Interviewer: The target is a PaaI family thioesterase from an unclassified Streptomyces.

Target sequence: MTQQHGCFHAGATGAVADSAGGYAAFTLFPEGTSVLTVEYRINPLAPAVGEHLEAVGTVLRSGRTLTVCQLEVFGVQGGERTLVANGQQTLICINRPDH

Starting minibinder: SLYKVTIIIFDQGEDGEIELLKIIFEDEDGEKIELEFNFDGSDLDEEILRTLERIEKERSEQNKLLDRLIRAFESLLQ

The predicted pose of the binder on its target:
Amino acid sequence: MTQQHGCFHAGATGAVADSAGGYAAFTLFPEGTSVLTVEYRINPLAPAVGEHLEAVGTVLRSGRTLTVCQLEVFGVQGGERTLVANGQQTLICINRPDH
Amino acid sequence: SLYKVTIIIFDQGEDGEIELLKIIFEDEDGEKIELEFNFDGSDLDEEILRTLERIEKERSEQNKLLDRLIRAFESLLQ
Repeated sequence: MTQQHGCFHAGATGAVADSAGGYAAFTLFPEGTSVLTVEYRINPLAPAVGEHLEAVGTVLRSGRTLTVCQLEVFGVQGGERTLVANGQQTLICINRPDH
Repeated sequence: SLYKVTIIIFDQGEDGEIELLKIIFEDEDGEKIELEFNFDGSDLDEEILRTLERIEKERSEQNKLLDRLIRAFESLLQ
């Protein structure tokens, strides 16, 4: 019942979108590097409802230092995908973790 | 090279924690690696690597995307 008619947490929506974009960008960087999100934005567009959520991160542009990803979140109900959030994420490549 | 990642959430617990998810890694050639696992709140990066390694052990043939993903996540976690 809940999964078919429930609403997913806003936190879950943002977290999976951030992860999808991060993973898409992360594998473009050389070994021994790490990624740091410089900026991201998620725009809620509709209630996050459905049998499941799909968060899609797609690389729009990858330069030597910066990568920009498109973020999209869909609620899927009865085989129909509805865009419930979108945004963008900018990541920077750094040589070692967090300093 | 990897181009698109899709993360699918099927179940949430009472506190909105992700309990079942699927991740699809897709490269430029259209090759995909799909992972599915129950997430228990531990480090997602570690869960992904562990799952990729399990898939590698179960396969009889090499897969370039799988090998690249394993190397990338190993580097991330070191």

Designer: Every structure and every effect on binding here is computed, not measured in an experiment.

Interviewer: What does L44Y do?

Designer: It is predicted to be harmless, but no improvement. L44, in the binder's first helix, packs against target Y23, whereas tyrosine only grazes it. The larger ring apparently adds nothing useful, so the starting design remains the parent.

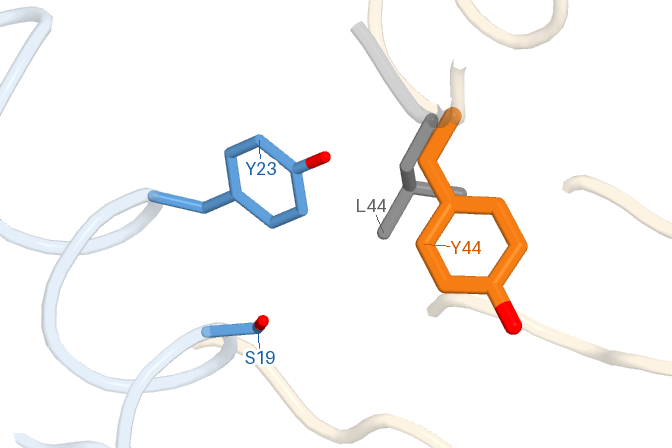
L44Y beside target S19 and Y23, with the old side chain gray, the new one orange and target residues blue. These views use one predicted model apiece and draw its polar contacts as dashes; some don't hold up in repeat predictions, and the text doesn't count them.

Interviewer: And V5I/A72D/F73Y together?

Designer: That variant is predicted to be very harmful. In the binder's first strand, I5 keeps valine's contacts with target A20, Y23 and A24. In its second helix, D72 still meets target F26, but Y73 loses that ring. Binder Y3 also loses its backbone hydrogen bond to target V59. No single mutation can be blamed from this.

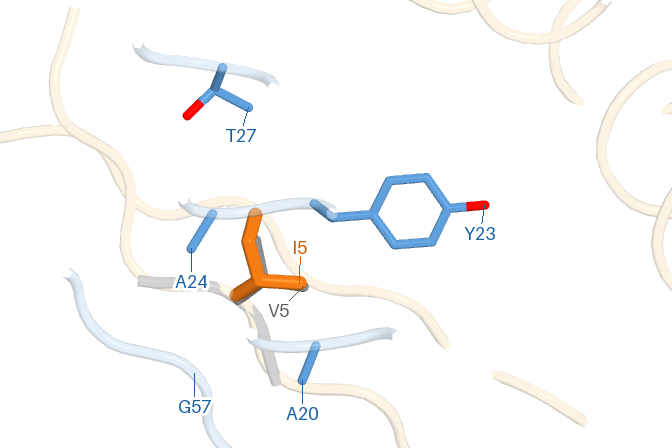
The V5I mutation among target A20, Y23, A24, T27 and G57.

Interviewer: How about Q12H?

Designer: The predicted effect is neutral. Q12, in a binder loop, rests on target F8, while histidine finds no lasting contact. That interaction seems dispensable, and the parent stays.

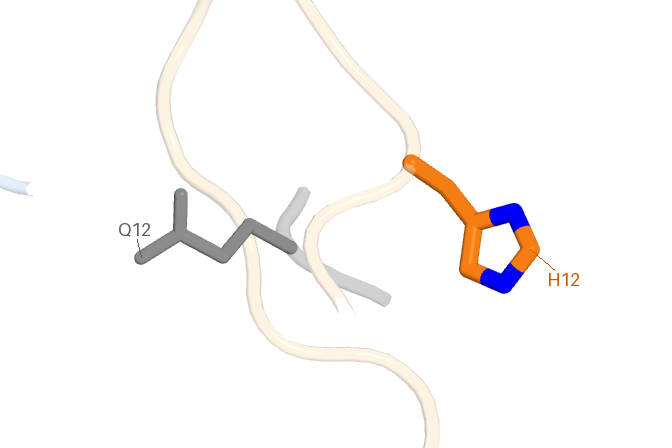
Q12H, with the old binder laid onto the new pose and no target residue near enough to draw.

Interviewer: What happens with Y3A?

Designer: It is predicted to be helpful. Near the binder's N-terminus, tyrosine lay against target T58. Alanine touches target L28 instead and preserves the backbone hydrogen bond to target V59. A small side chain may let this segment settle more comfortably. This variant becomes the parent.

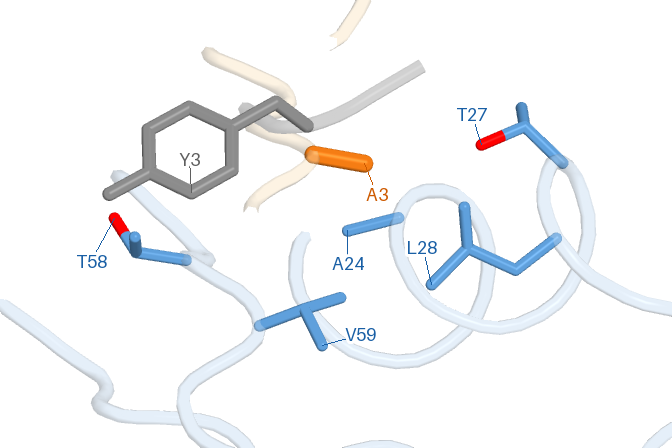
Y3A with target A24, T27, L28, T58 and V59.

Interviewer: What about F73T on that parent?

Designer: That is predicted to be harmful. Binder F73 reaches both Y23 and F26 on a target helix, but threonine reaches only Y23. A short, polar side chain probably cannot replace a broad nonpolar ring between these aromatics.

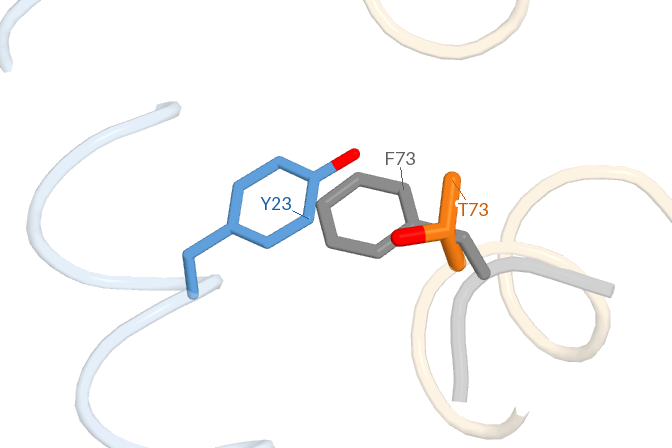
F73T beside target Y23, with the old binder laid onto the new pose.

Interviewer: And F73Y by itself?

Designer: It is also predicted to be harmful. Tyrosine touches target Y23 and F26 just as phenylalanine does, so the contacts don't explain the loss. Its hydroxyl may be costly to bury there.

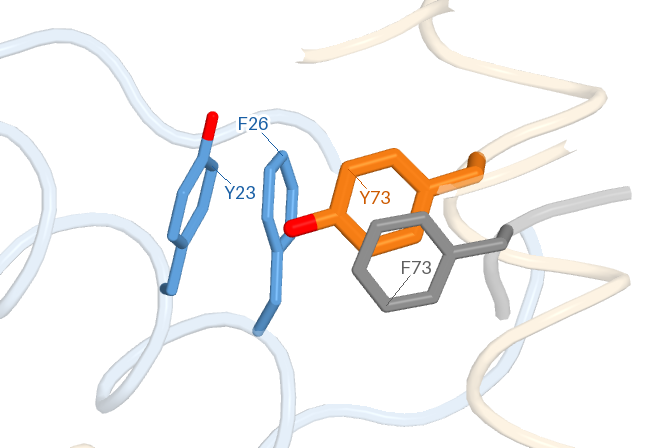
F73Y with target Y23 and F26.

Interviewer: How does L2M/D11E/L69D fare?

Designer: It is predicted to be severely harmful, and the binder shifts on the target. M2 loses leucine's contact with target L60. In the loop after the first strand, E11 still touches target F8 but lacks aspartate's hydrogen bonds to the backbone of target G6 and E51. D69 gives up a light contact with target T27. These effects can't be separated.

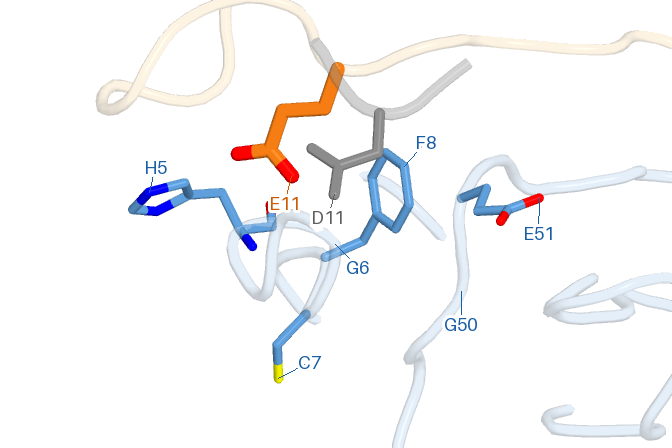
The D11E mutation near target G6, F8 and E51.

Interviewer: What does L69I do?

Designer: It is predicted to be harmless, with no gain. Leucine and isoleucine both just brush target T27 from the binder's second helix, so this peripheral spot seems to accept either shape. The parent is unchanged.

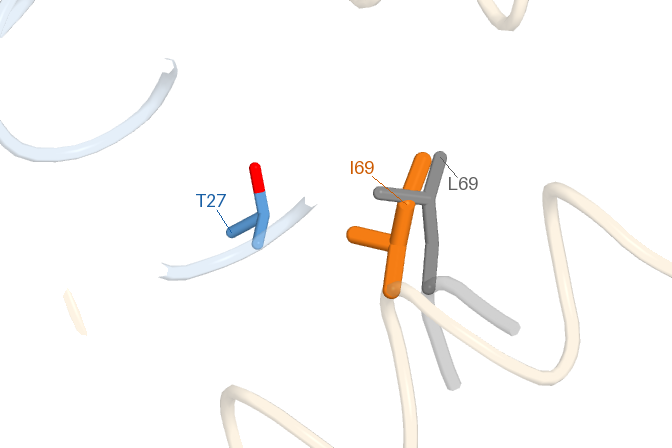
L69I beside target T27.

Interviewer: And F25L?

Designer: The prediction is that it is very harmful. F25, in the binder's second strand, only skims target Y23 and T27, and leucine makes no stable contact. Beyond that, binder L44 and I48 stop packing on target Y23, and binder D45 loses its hydrogen bond to it. I infer that the phenylalanine supports the first helix in its position against the target.

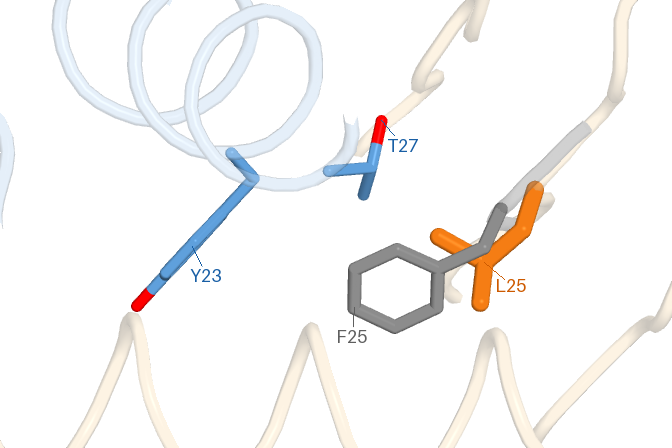
F25L with target Y23 and T27.

Interviewer: What comes of L2R?

Designer: This one is predicted to be helpful. Leucine touched target L60, while arginine lies along both T58 and L60 of the target. No salt bridge appears, so its reach may be what counts: the long stem can pack while the charged tip stays in water. Binder A3 also gains packing on target V59, and binder E28 on target L28. L2R joins Y3A in the parent.

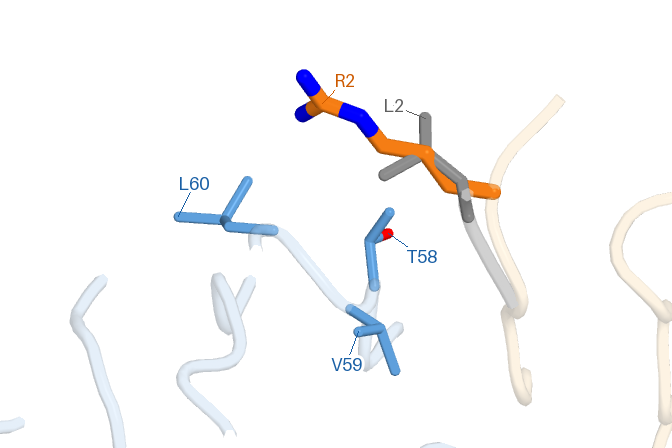
L2R with target T58, V59 and L60.

Interviewer: What about K4R?

Designer: It is predicted to make no real difference. In the binder's first strand, arginine keeps lysine's packing on target V56 and adds a hydrogen bond to target T58. That bond may gain little over bonding with water. The parent keeps lysine.

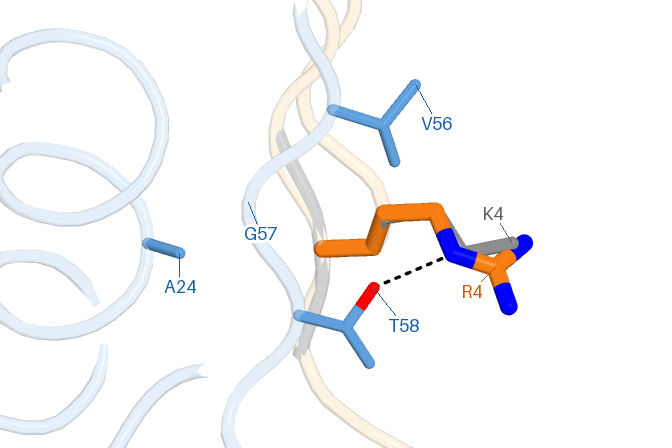
K4R with target A24, V56, G57 and T58.

Interviewer: And I48M?

Designer: That mutation is predicted to be harmful. Both side chains pack against target Y23 from the binder's first helix, so the local contacts offer no clear reason. Flexible methionine may brace the ring less firmly than branched isoleucine.

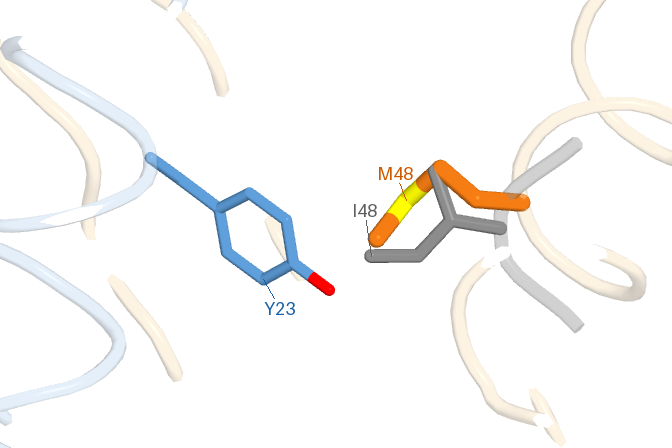
I48M beside target Y23.

Interviewer: What does V5I do alone?

Designer: It is predicted to be strongly harmful. Isoleucine retains the packing on target A20, Y23 and A24 and the backbone hydrogen bond to target G57. Its neighbours suffer, though: binder R2 loses target T58, binder A3 stops packing on target V59, and binder I7 loses target V16. The extra methyl group probably overfills a tight space and displaces the strand.

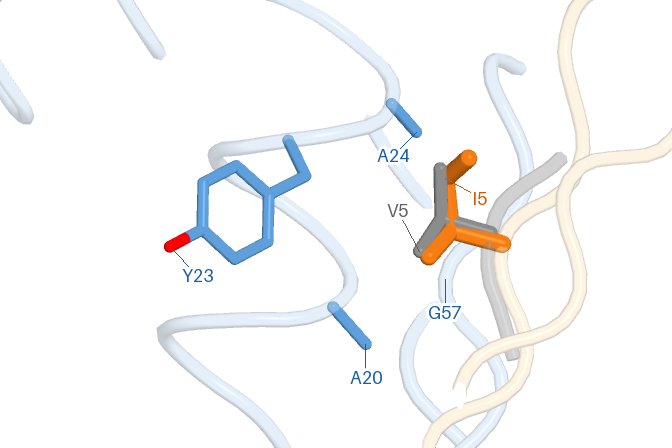
V5I among target A20, Y23, A24 and G57.

Interviewer: How does R2A turn out?

Designer: It is predicted to be harmful. Arginine's packing on target T58 and L60 gives way to glancing contacts with target T58 and V59. This fits the idea that binder position 2 benefits from length.

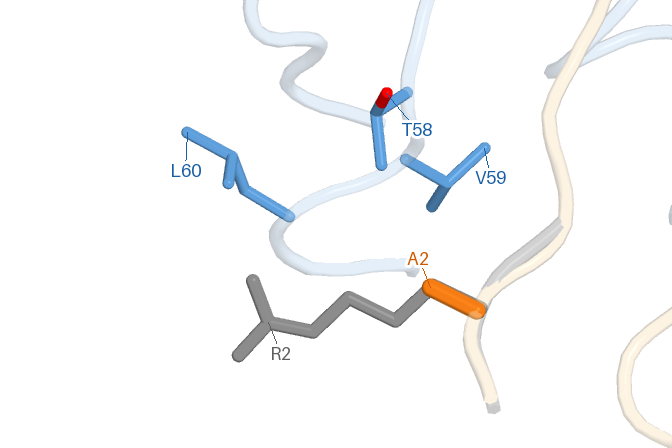
R2A with target T58, V59 and L60.

Interviewer: And F73Y, now that the parent carries R2?

Designer: Again it is predicted to be harmful, although the ring still meets target Y23 and F26. The same result on a different parent strengthens the suspicion that the hydroxyl is unwelcome.

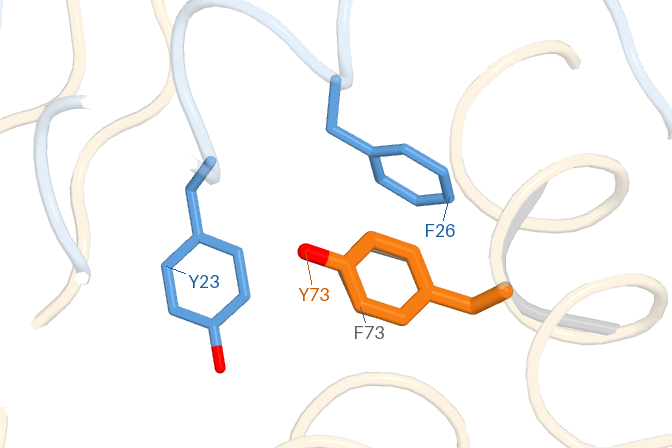
F73Y next to target Y23 and F26.

Interviewer: What about K4R/I8R/A72L?

Designer: The combination is predicted to be helpful. R4 again hydrogen-bonds to target T58. On the same binder strand, R8 keeps isoleucine's packing on target H52 and E54 and adds a salt bridge to the acidic E54. In the second helix, L72 extends alanine's contact with target F26 to T27 and E31, and neighbouring binder R71 forms a salt bridge with target E31. Since K4R alone was neutral, the gain probably involves I8R, A72L or both. All three enter the parent.

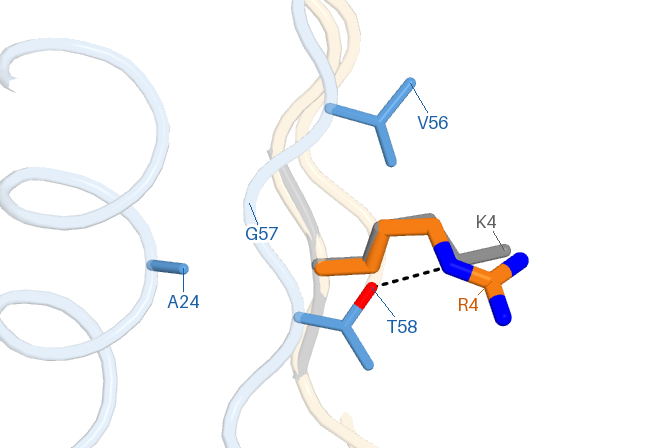
The K4R mutation with target A24, V56, G57 and T58.

Interviewer: What happens with R2I?

Designer: It is predicted to be harmful. Isoleucine holds no lasting contact where arginine covered target T58 and L60. The packing of binder A3 on target V59 and binder E28 on target L28 goes too. Being hydrophobic is apparently not enough here.

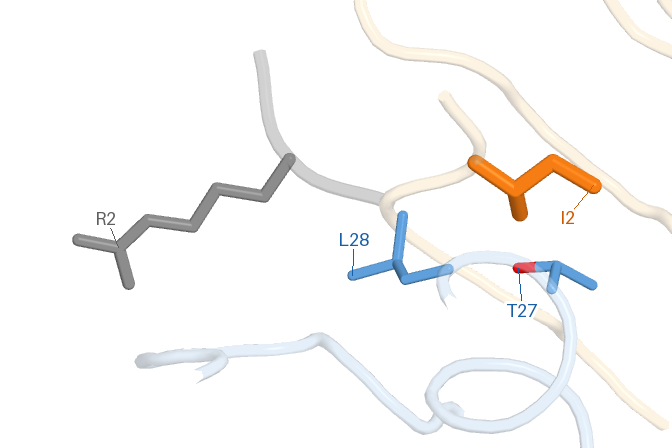
R2I with target T27 and L28, the old binder laid onto the new pose.

Interviewer: And R4M/V5L/R68Y?

Designer: That variant is predicted to be very harmful. M4 loses the hydrogen bond to target T58 and only skims target V56, while L5 loses target A24. In the second helix, Y68 keeps arginine's hydrogen bonds to the backbone of target T27 and F29. The binder's N-terminal packing also loosens. Crowding at position 5 would echo V5I, but this variant doesn't isolate it.

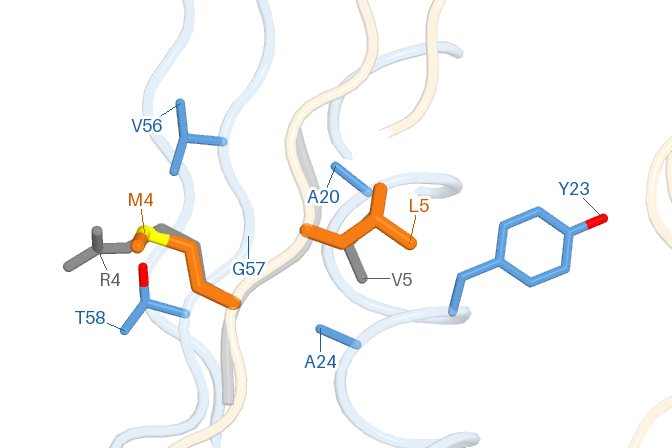
V5L and R4M with target A20, Y23, A24, V56, G57 and T58.

Interviewer: Which design is best overall?

Designer: The one carrying L2R/Y3A/K4R/I8R/A72L. It is predicted to bind far better than the start, with a confidently modelled interface.

Final sequence: SRARVTIRIFDQGEDGEIELLKIIFEDEDGEKIELEFNFDGSDLDEEILRTLERIEKERSEQNKLLDRLIRLFESLLQ

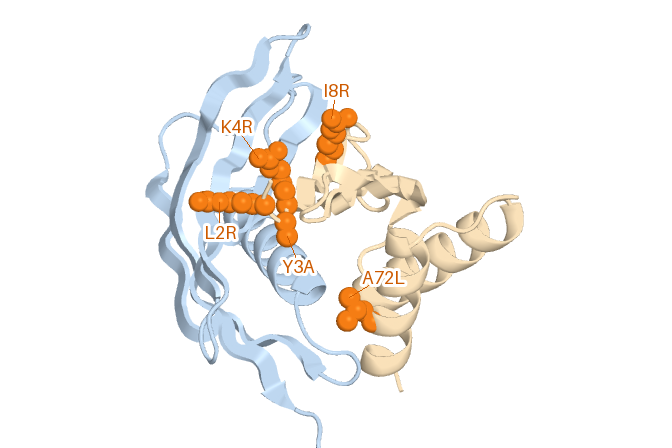
The final complex, with the target pale blue, the binder pale orange and side chains that differ from the start as orange spheres.

Interviewer: So what does this target want from a binder?

Designer: The predictions favor a strand that pairs with the target's own, using backbone hydrogen bonds from binder positions 3, 5, 7 and 9 to target V59, G57, A55 and L53. Valine at 5 and isoleucines at 7 and 9 pack against the target helix from V16 to A24. Long arginine is favored at position 2 and small alanine at 3. Arginine at 8, facing target E54, and leucine at 72, on target F26, belong to the best design, though neither is tested alone.

The other anchor is the target's aromatic pair, Y23 and F26. There the predictions favor phenylalanine at binder position 73, with binder L44, D45 and I48 gathered around target Y23 and binder F25 apparently supporting them. Binder positions 4, 12, 44 and 69 each tolerate a substitution.

The changes to avoid are a larger side chain at binder position 5, a hydroxyl-bearing one at 73, leucine at 25, methionine at 48, and alanine or isoleucine in place of R2.